The target is a GyrI-like small molecule binding domain-containing protein from Pseudomonadota.

Target sequence: MHPVAKALWFIEVEHKAHISTIHKTVHTIWHQWLPQSGLQAADAPDFERYSADFDPVTGAGTLEIWIPVQG

Starting minibinder sequence: MPVYTEIWRERDEDGNTVIYVRRVEGDRERELMTIILDEDYREIILEKRRSVSARRIVRILELIIRRFGDRRLTEALEAVLRRYRLEAAAQ

Co-folded model of the target and the binder:
């Protein structure tokens, strides 16, 4: 299953820690990684992918966060 | 001018369930979110407009569960709901 957008680049970030810390990952993307990258977030939808083994109770699996960017 | 949220569900050619969420304001339609679940309801892709707040996403997920919620869909969406409830609480 593939999120399909226009011909855009994406930053892909994996959150493998327990979901209770997701706000830290989101904050880091927007306040550290994206600004340091020199790229700008595109005006297009964001995507998140929950892996088949994702378990918000145990912390198993991966939540991927995909942000479209442009140079 | 009428303002409401449209929610509907389709099956794609690969057997995935695709749930569309759209805001309607009079003559304008704006897609807010799309949820894609594989046929086993194990893998989930969420597409969303960046401007949609976590609290609004929680409301939308609750509406989807209420409208379509068989057991498998409800269980699958609980993970997404938990993720956004945590974000809403942190704001």
């Amino acid at each position: 299953m593939h999120p399909v957008a226009k011909a855009l680049w994406f930053i892909e970030v994996e959150h493998k820690a327990h979901i209770s810390t997701i706000h830290k990952t989101v904050h880091t993307i927007w306040h550290q990684w994206l600004p340091q990258s020199g790229l700008q977030a595109a005006d297009a939808p964001d995507f998140e992918r929950y892996s088949a083994d994702f378990d918000p109770v145990t912390g198993a699996g991966t939540l991927e966060i995909w942000i479209p960017v442009q140079g | 001018m009428p303002v409401y949220t449209e929610i509907w569900r389709e099956r794609d050619e690969d057997g995935n369930t695709v749930i569309y969420v759209r805001r309607v304001e009079g003559d304008r339609e704006r897609e807010l979110m799309t949820i894609i679940l594989d046929e086993d309801y194990r893998e989930i892709i969420l597409e969303k407009r960046r401007s949609v707040s976590a609290r609004r996403i929680v409301r939308i997920l609750e509406l989807i569960i209420r409208r379509f919620g068989d057991r498998r869909l409800t269980e699958a969406l609980e993970a997404v709901l938990r993720r956004y409830r945590l974000e809403a609480a942190a704001q």

Every structure and outcome here is a computational prediction, with nothing measured at the bench.

The first design carries E47A, and computed binding goes up relative to the start. On binder strand 4, the glutamate lies against target P45 and F47, whereas alanine touches only F47. Nearby, binder R49 gains a salt bridge to target D43, while binder R50 loses its links to target A42 and D46. Removing a negative charge near this acidic stretch of the target plausibly helps. This design becomes the incumbent.

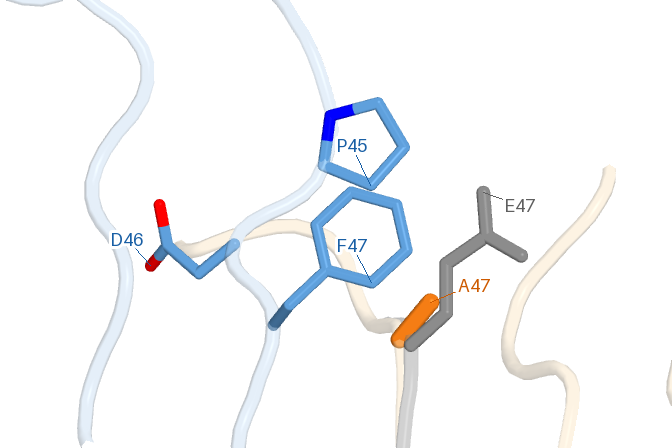
E47A beside target P45, D46 and F47, with the old side chain in gray, the new one in orange and target residues in blue. Throughout, dashed lines are the polar contacts of just the one model drawn; the text goes by what most predictions agree on, which may be fewer bonds.

With A47L and L86Q, predicted affinity is lower. Leucine at 47 meets target F47 just as alanine does. On binder helix 2, L86 rests on target I19, but glutamine only grazes I19, P56 and V57. Loss of that hydrophobic contact may be the cost, though the two mutations cannot be separated. Neither is kept.

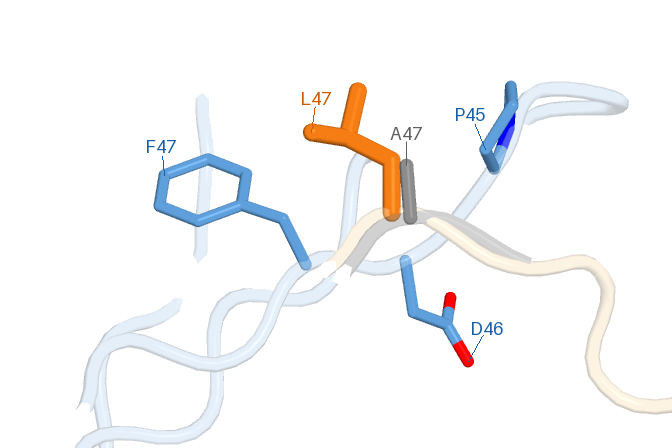
A47L near target P45, D46 and F47.

A47M alone is predicted to be tolerated, with essentially no change. Methionine keeps target F47 and also reaches P45, but the extra contact brings no evident benefit, so the incumbent retains alanine.

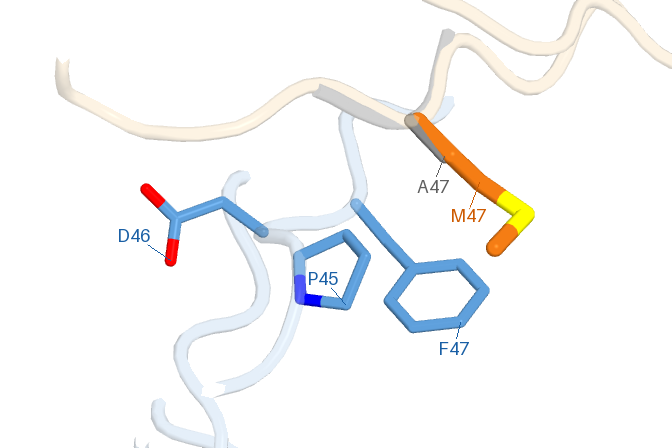
A47M with target P45, D46 and F47.

When A47M is paired with V80I, the modelled interface improves. M47 sits on target F47, and residue 80, on helix 2, stays against target Y50. Binder I45, R49 and E78 pick up target F47, P45 and V57 respectively, although binder R42 and E43 each give up a contact. Since A47M alone is neutral, the gain points to V80I, at least alongside methionine; its extra methyl group probably fits more snugly against the tyrosine ring. Both mutations enter the incumbent.

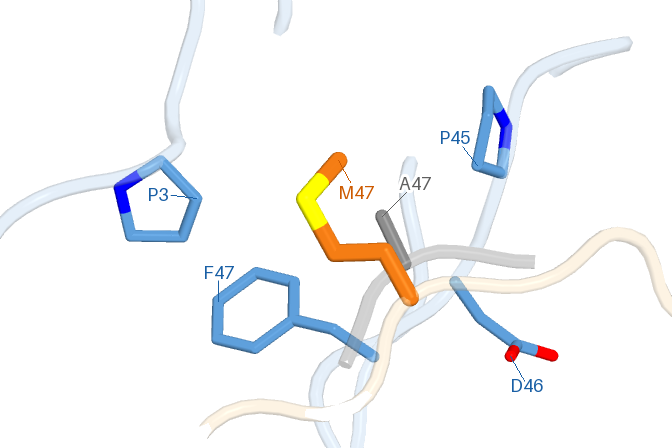
A47M among target P3, P45, D46 and F47.

I80E with R83K is predicted to be severely damaging. In the incumbent, I80 covers target Y50, while R83 lies along target I19 and I22 and forms a salt bridge with E48. The variant cannot be placed reliably, so its contacts are unknown. A carboxylate should suit that hydrophobic site poorly, and lysine lacks arginine's broad hydrogen-bonding head, so either could be responsible. The incumbent stands.

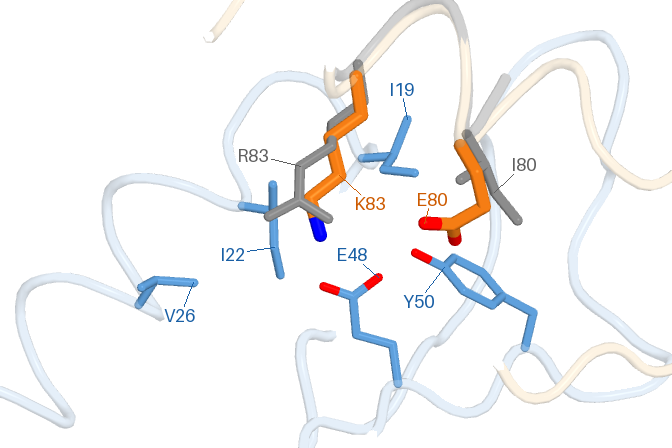
R83K and I80E, overlaid on the incumbent's pose, with target I19, I22, E48 and Y50.

M47R and R49A together make the modelled interaction much weaker. Arginine at 47 keeps target F47 and adds P45, but alanine at binder position 49 forfeits the salt bridge to target D43 and the packing against A44 and P45. The binder shifts, and its I44, I45 and K48 lose contacts with target Y50, F47 and D46. The disturbance thus runs along strand 4, and both mutations are dropped.

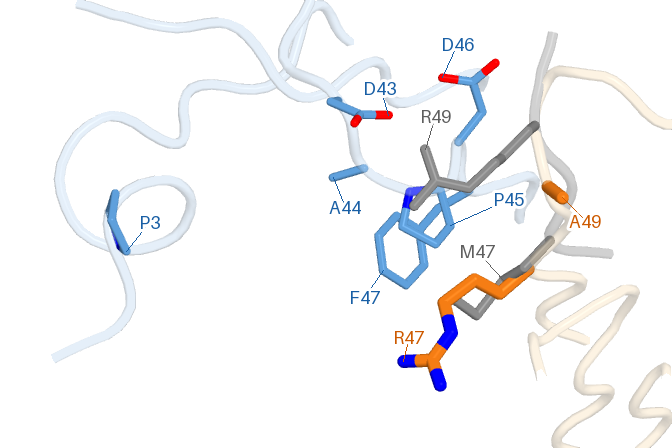
M47R and R49A near target D43, A44, P45 and F47.

Computed binding goes down with M47Y and E78F. Tyrosine touches target P45 as well as F47, and phenylalanine meets target V57 as the glutamate does. Binder R82, however, loses its hydrogen bond to the V57 backbone. A bulky ring at 78 might disturb that neighbour, but the tyrosine could also contribute. The incumbent is unchanged.

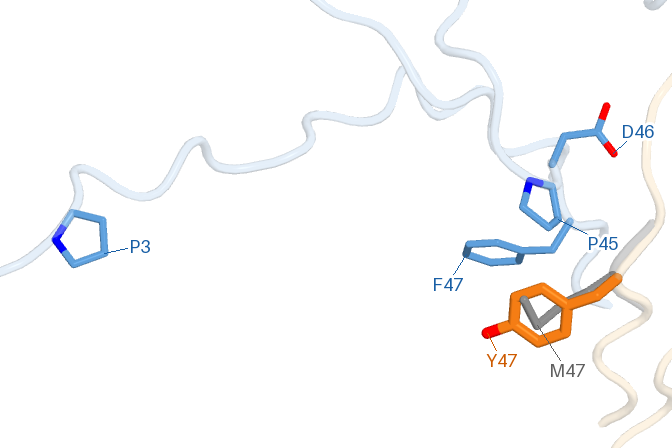
M47Y alongside target P3, P45, D46 and F47.

For E43D with I44W, predicted affinity is far lower. Binder E43 normally pairs with target R49, and I44 both contacts target Y50 and hydrogen bonds to it, backbone to backbone. No dependable pose emerges for the variant. Aspartate may be too short for the salt bridge, or tryptophan too large for the paired strands, and neither is carried forward.

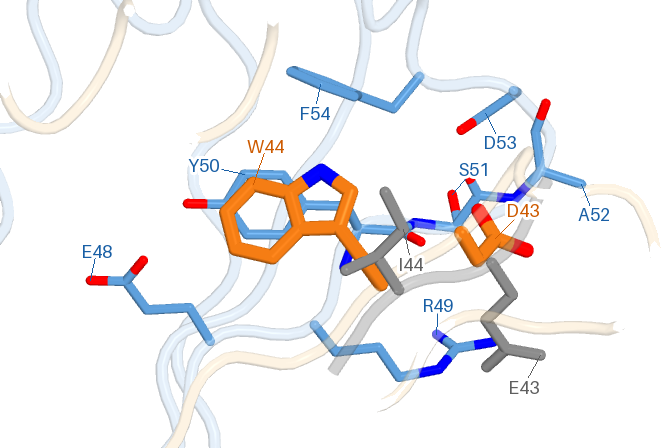
I44W and E43D, superimposed on the incumbent's pose, with target R49, Y50, A52 and F54.

The modelled interface deteriorates sharply with E43F and K48D. These remove the binder's side of two salt bridges, E43 to target R49 and K48 to target D46. The new arrangement is too uncertain to read, but aspartate at 48 would presumably face D46, turning attraction into repulsion. The incumbent stays.

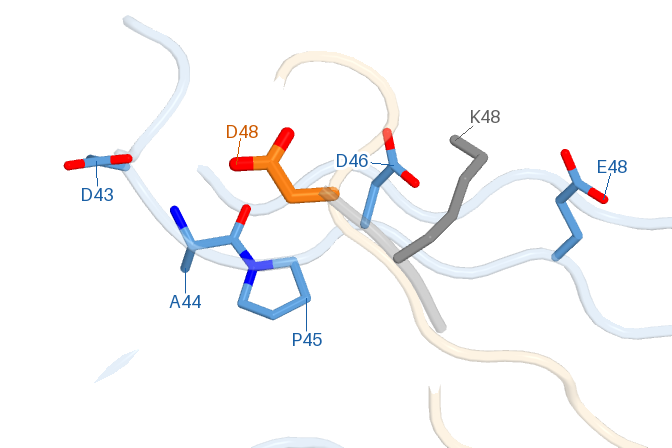
K48D, placed on the incumbent's pose, near target D43, D46 and E48.

With K48I and E75R, the modelled interaction gets stronger. Isoleucine gives up the salt bridge to target D46 but keeps the backbone hydrogen bond, so that charge pair appears dispensable; a branched side chain also tends to suit a strand. On helix 2, E75 only brushes target P56 and V57, whereas arginine settles against V57. Binder E43 gains target S51 and A52, and binder R50 bonds to the target A42 backbone, while binder R49 loses its packing on A44 and P45. The credit cannot be divided, and both mutations join the incumbent.

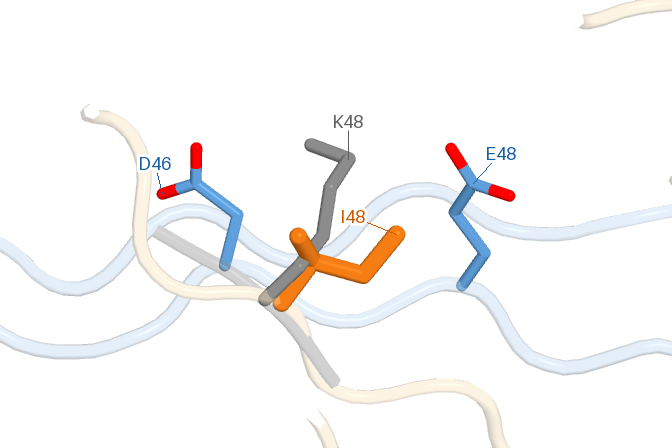
K48I next to target D46 and E48.

E78Y together with I80V sends computed binding steeply down. Residue 78 still meets target V57 and residue 80 still meets target Y50, and only the contact from binder E43 to target A52 disappears. That hardly explains so large a drop, although the direction agrees with the earlier preference for isoleucine at 80. The incumbent keeps E78 and I80.

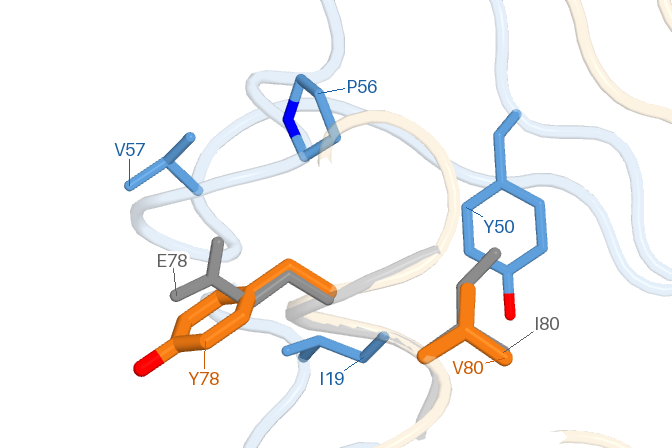
I80V and E78Y with target I19, Y50, P56 and V57.

The pair E43W and R49N is predicted to be damaging. Tryptophan leans on target R49, replacing the glutamate's salt bridge and its contacts with target S51 and A52. Binder residue 49 goes from skimming target P45 to having no stable partner. The pose shifts, and although binder R42, L46 and M47 gain contacts, I44 stops packing against target Y50 and I48 loses its backbone bond to target D46. The strand pairing seems to loosen at one end, and the design is set aside.

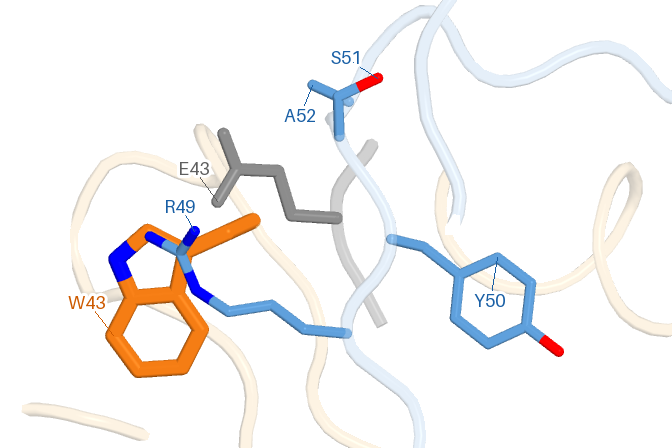
E43W beside target R49, Y50, S51 and A52.

Introducing I45S and R50G leaves predicted affinity much lower. Binder I45 spans target F47 and R49, while binder R50 rests on target W30, bonds to the A42 backbone and pairs with D46. Neither serine nor glycine holds a lasting contact, and the binder adopts a different pose. Stripping both side chains probably removes support that positions the strand. Neither mutation is retained.

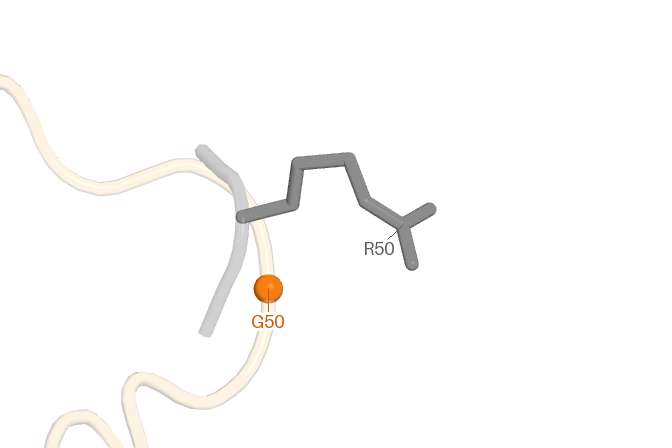
R50G, with the old binder laid onto the new pose and no target residue near enough to draw.

The modelled interaction becomes far weaker with A76R and E78K. Arginine at 76 makes fuller contact with target P56 than alanine does, but lysine at 78 lets go of target V57. These modest changes do not account for the size of the loss. Crowding more positive charge onto a helix that already carries R75, R82 and R83 is one possibility. The incumbent holds.

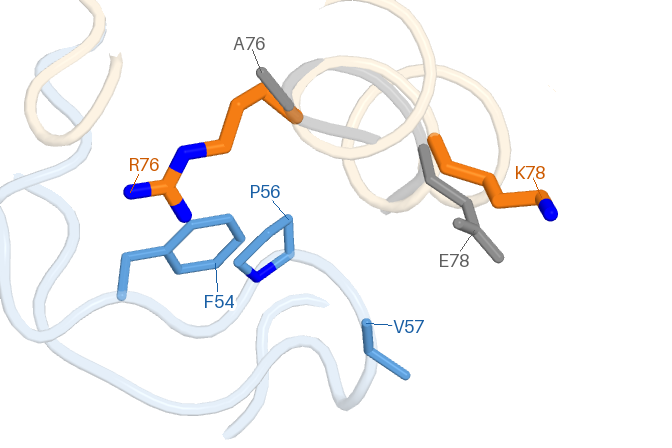
A76R and E78K near target F54, P56 and V57.

I45W with I57H is predicted to be advantageous. Tryptophan keeps isoleucine's contacts with target F47 and R49 and extends to H2 and W66. Binder L46 gains target Y50, and binder M47 and R49 gain target P45, though binder E43 and R50 shed some contacts. Binder residue 57, on helix 1, has no steady contact with the target in either form. The broad indole ring is therefore the likelier cause, but it is not tested alone. Both mutations pass into the incumbent.

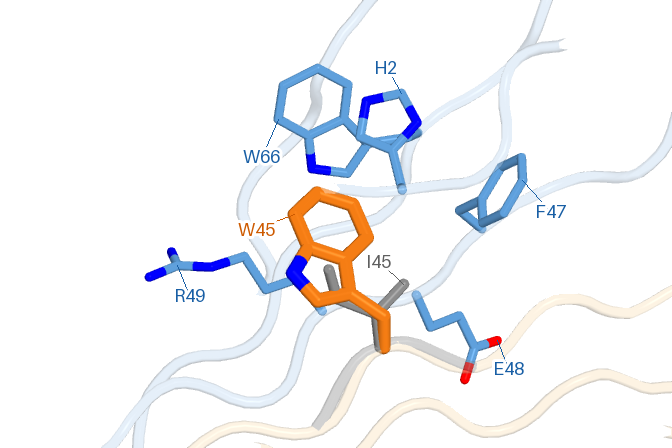
I45W among target H2, F47, R49 and W66.

With W45Y and R75I, the modelled interface deteriorates. Tyrosine contacts and hydrogen bonds to target R49 but no longer covers H2, F47 or W66. Isoleucine at 75 only skims target P56 and V57, where arginine sits against V57. Both sites lose packing, which the new hydrogen bond apparently cannot repay, so W45 and R75 remain.

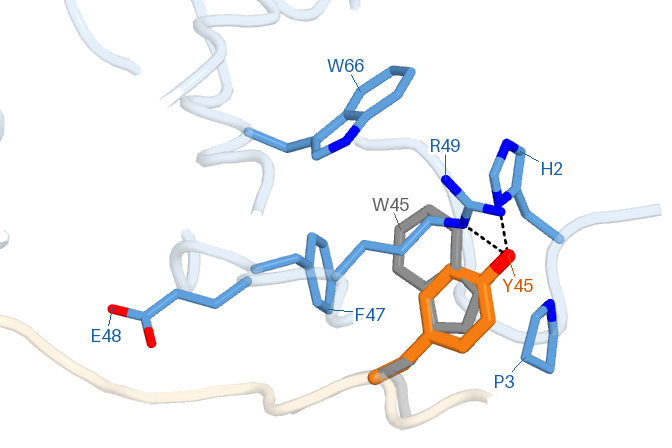
W45Y with target H2, F47, R49 and W66.

E87F on its own lowers computed binding. The glutamate, on helix 2, scarcely reaches target I22 and H23, while phenylalanine lies against both. Binder I48 and R50 also gain contacts with target D46, and binder Y84 hydrogen bonds to target E48. These contacts do not explain the decline, a reminder that touching more of the target guarantees nothing. The incumbent keeps E87.

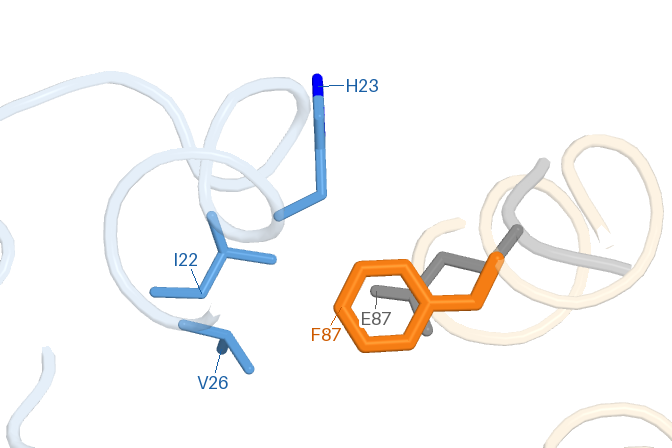
E87F beside target I22, H23 and V26.

Combining E43W and E78A makes predicted affinity far lower. Tryptophan loses the salt bridge to target R49 and makes only glancing contact with R49 and Y50. Alanine at 78 leaves target V57, as does binder R75, and binder R82 loses its bond to the target T58 backbone. New contacts from binder I48 and Y84 seem insufficient to offset losses in two regions, and the incumbent is retained.

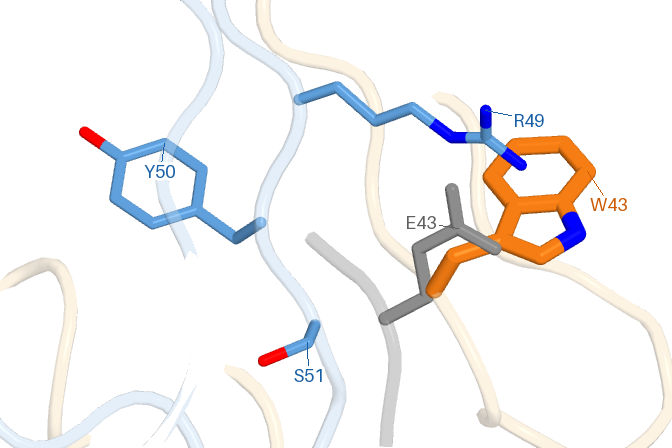
E43W near target R49, Y50 and S51.

The best design overall is the one that introduces I45W and I57H, and it also carries E47M, K48I, E75R and V80I relative to the start. Its predicted affinity is far higher than the starting binder's, and its interface is modelled with confidence.

Final sequence: MPVYTEIWRERDEDGNTVIYVRRVEGDRERELMTIILDEDYREIWLMIRRSVSARRHVRILELIIRRFGDRRLTRALEAILRRYRLEAAAQ

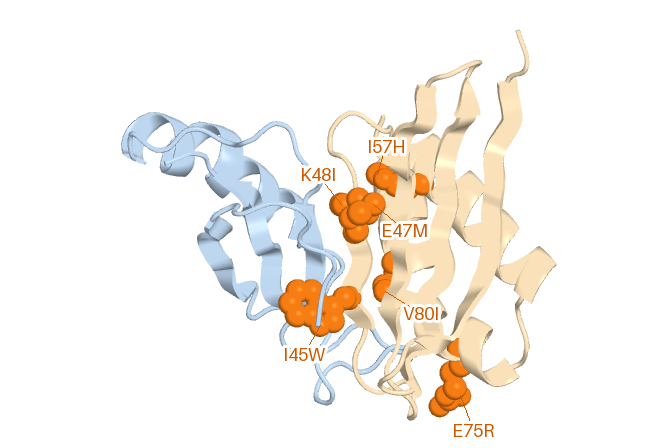
The whole final complex, with the target in pale blue, the binder in pale orange and side chains that differ from the start as orange spheres.

The predictions favor a binder that pairs with the target's strand through backbone hydrogen bonds, from binder R42, I44, L46 and I48 to target A52, Y50, E48 and D46. Along that stretch, they prefer glutamate at 43 for target R49 and tryptophan at 45 for the patch formed by target H2, F47, R49 and W66. Position 47 does well with alanine or methionine against target F47, and 48 can be isoleucine, with no need for a salt bridge. The binder's arginines at 49 and 50 finish against target P45 and W30, and every design replacing either fares worse, though always with a second mutation.

Helix 2 supplies the other main surface. Here the predictions favor isoleucine at 80 against target Y50, and the best design retains R83 to pair with target E48 and lie along I19 and I22. Binder R75, E78, the small A79 and R82 hold the target loop from F54 to T58.

The clearest things to avoid, each isolated by a single mutation, are glutamate at binder position 47 and phenylalanine at 87. Paired mutations give less certain warnings against acidic residues at 48 or 80, bulky ones at 44 or 76, and cutting back the side chains at 45 and 50. Binder E43 and E78 are never changed alone, but every design that replaces either lowers computed binding, so the predictions favor keeping both glutamates.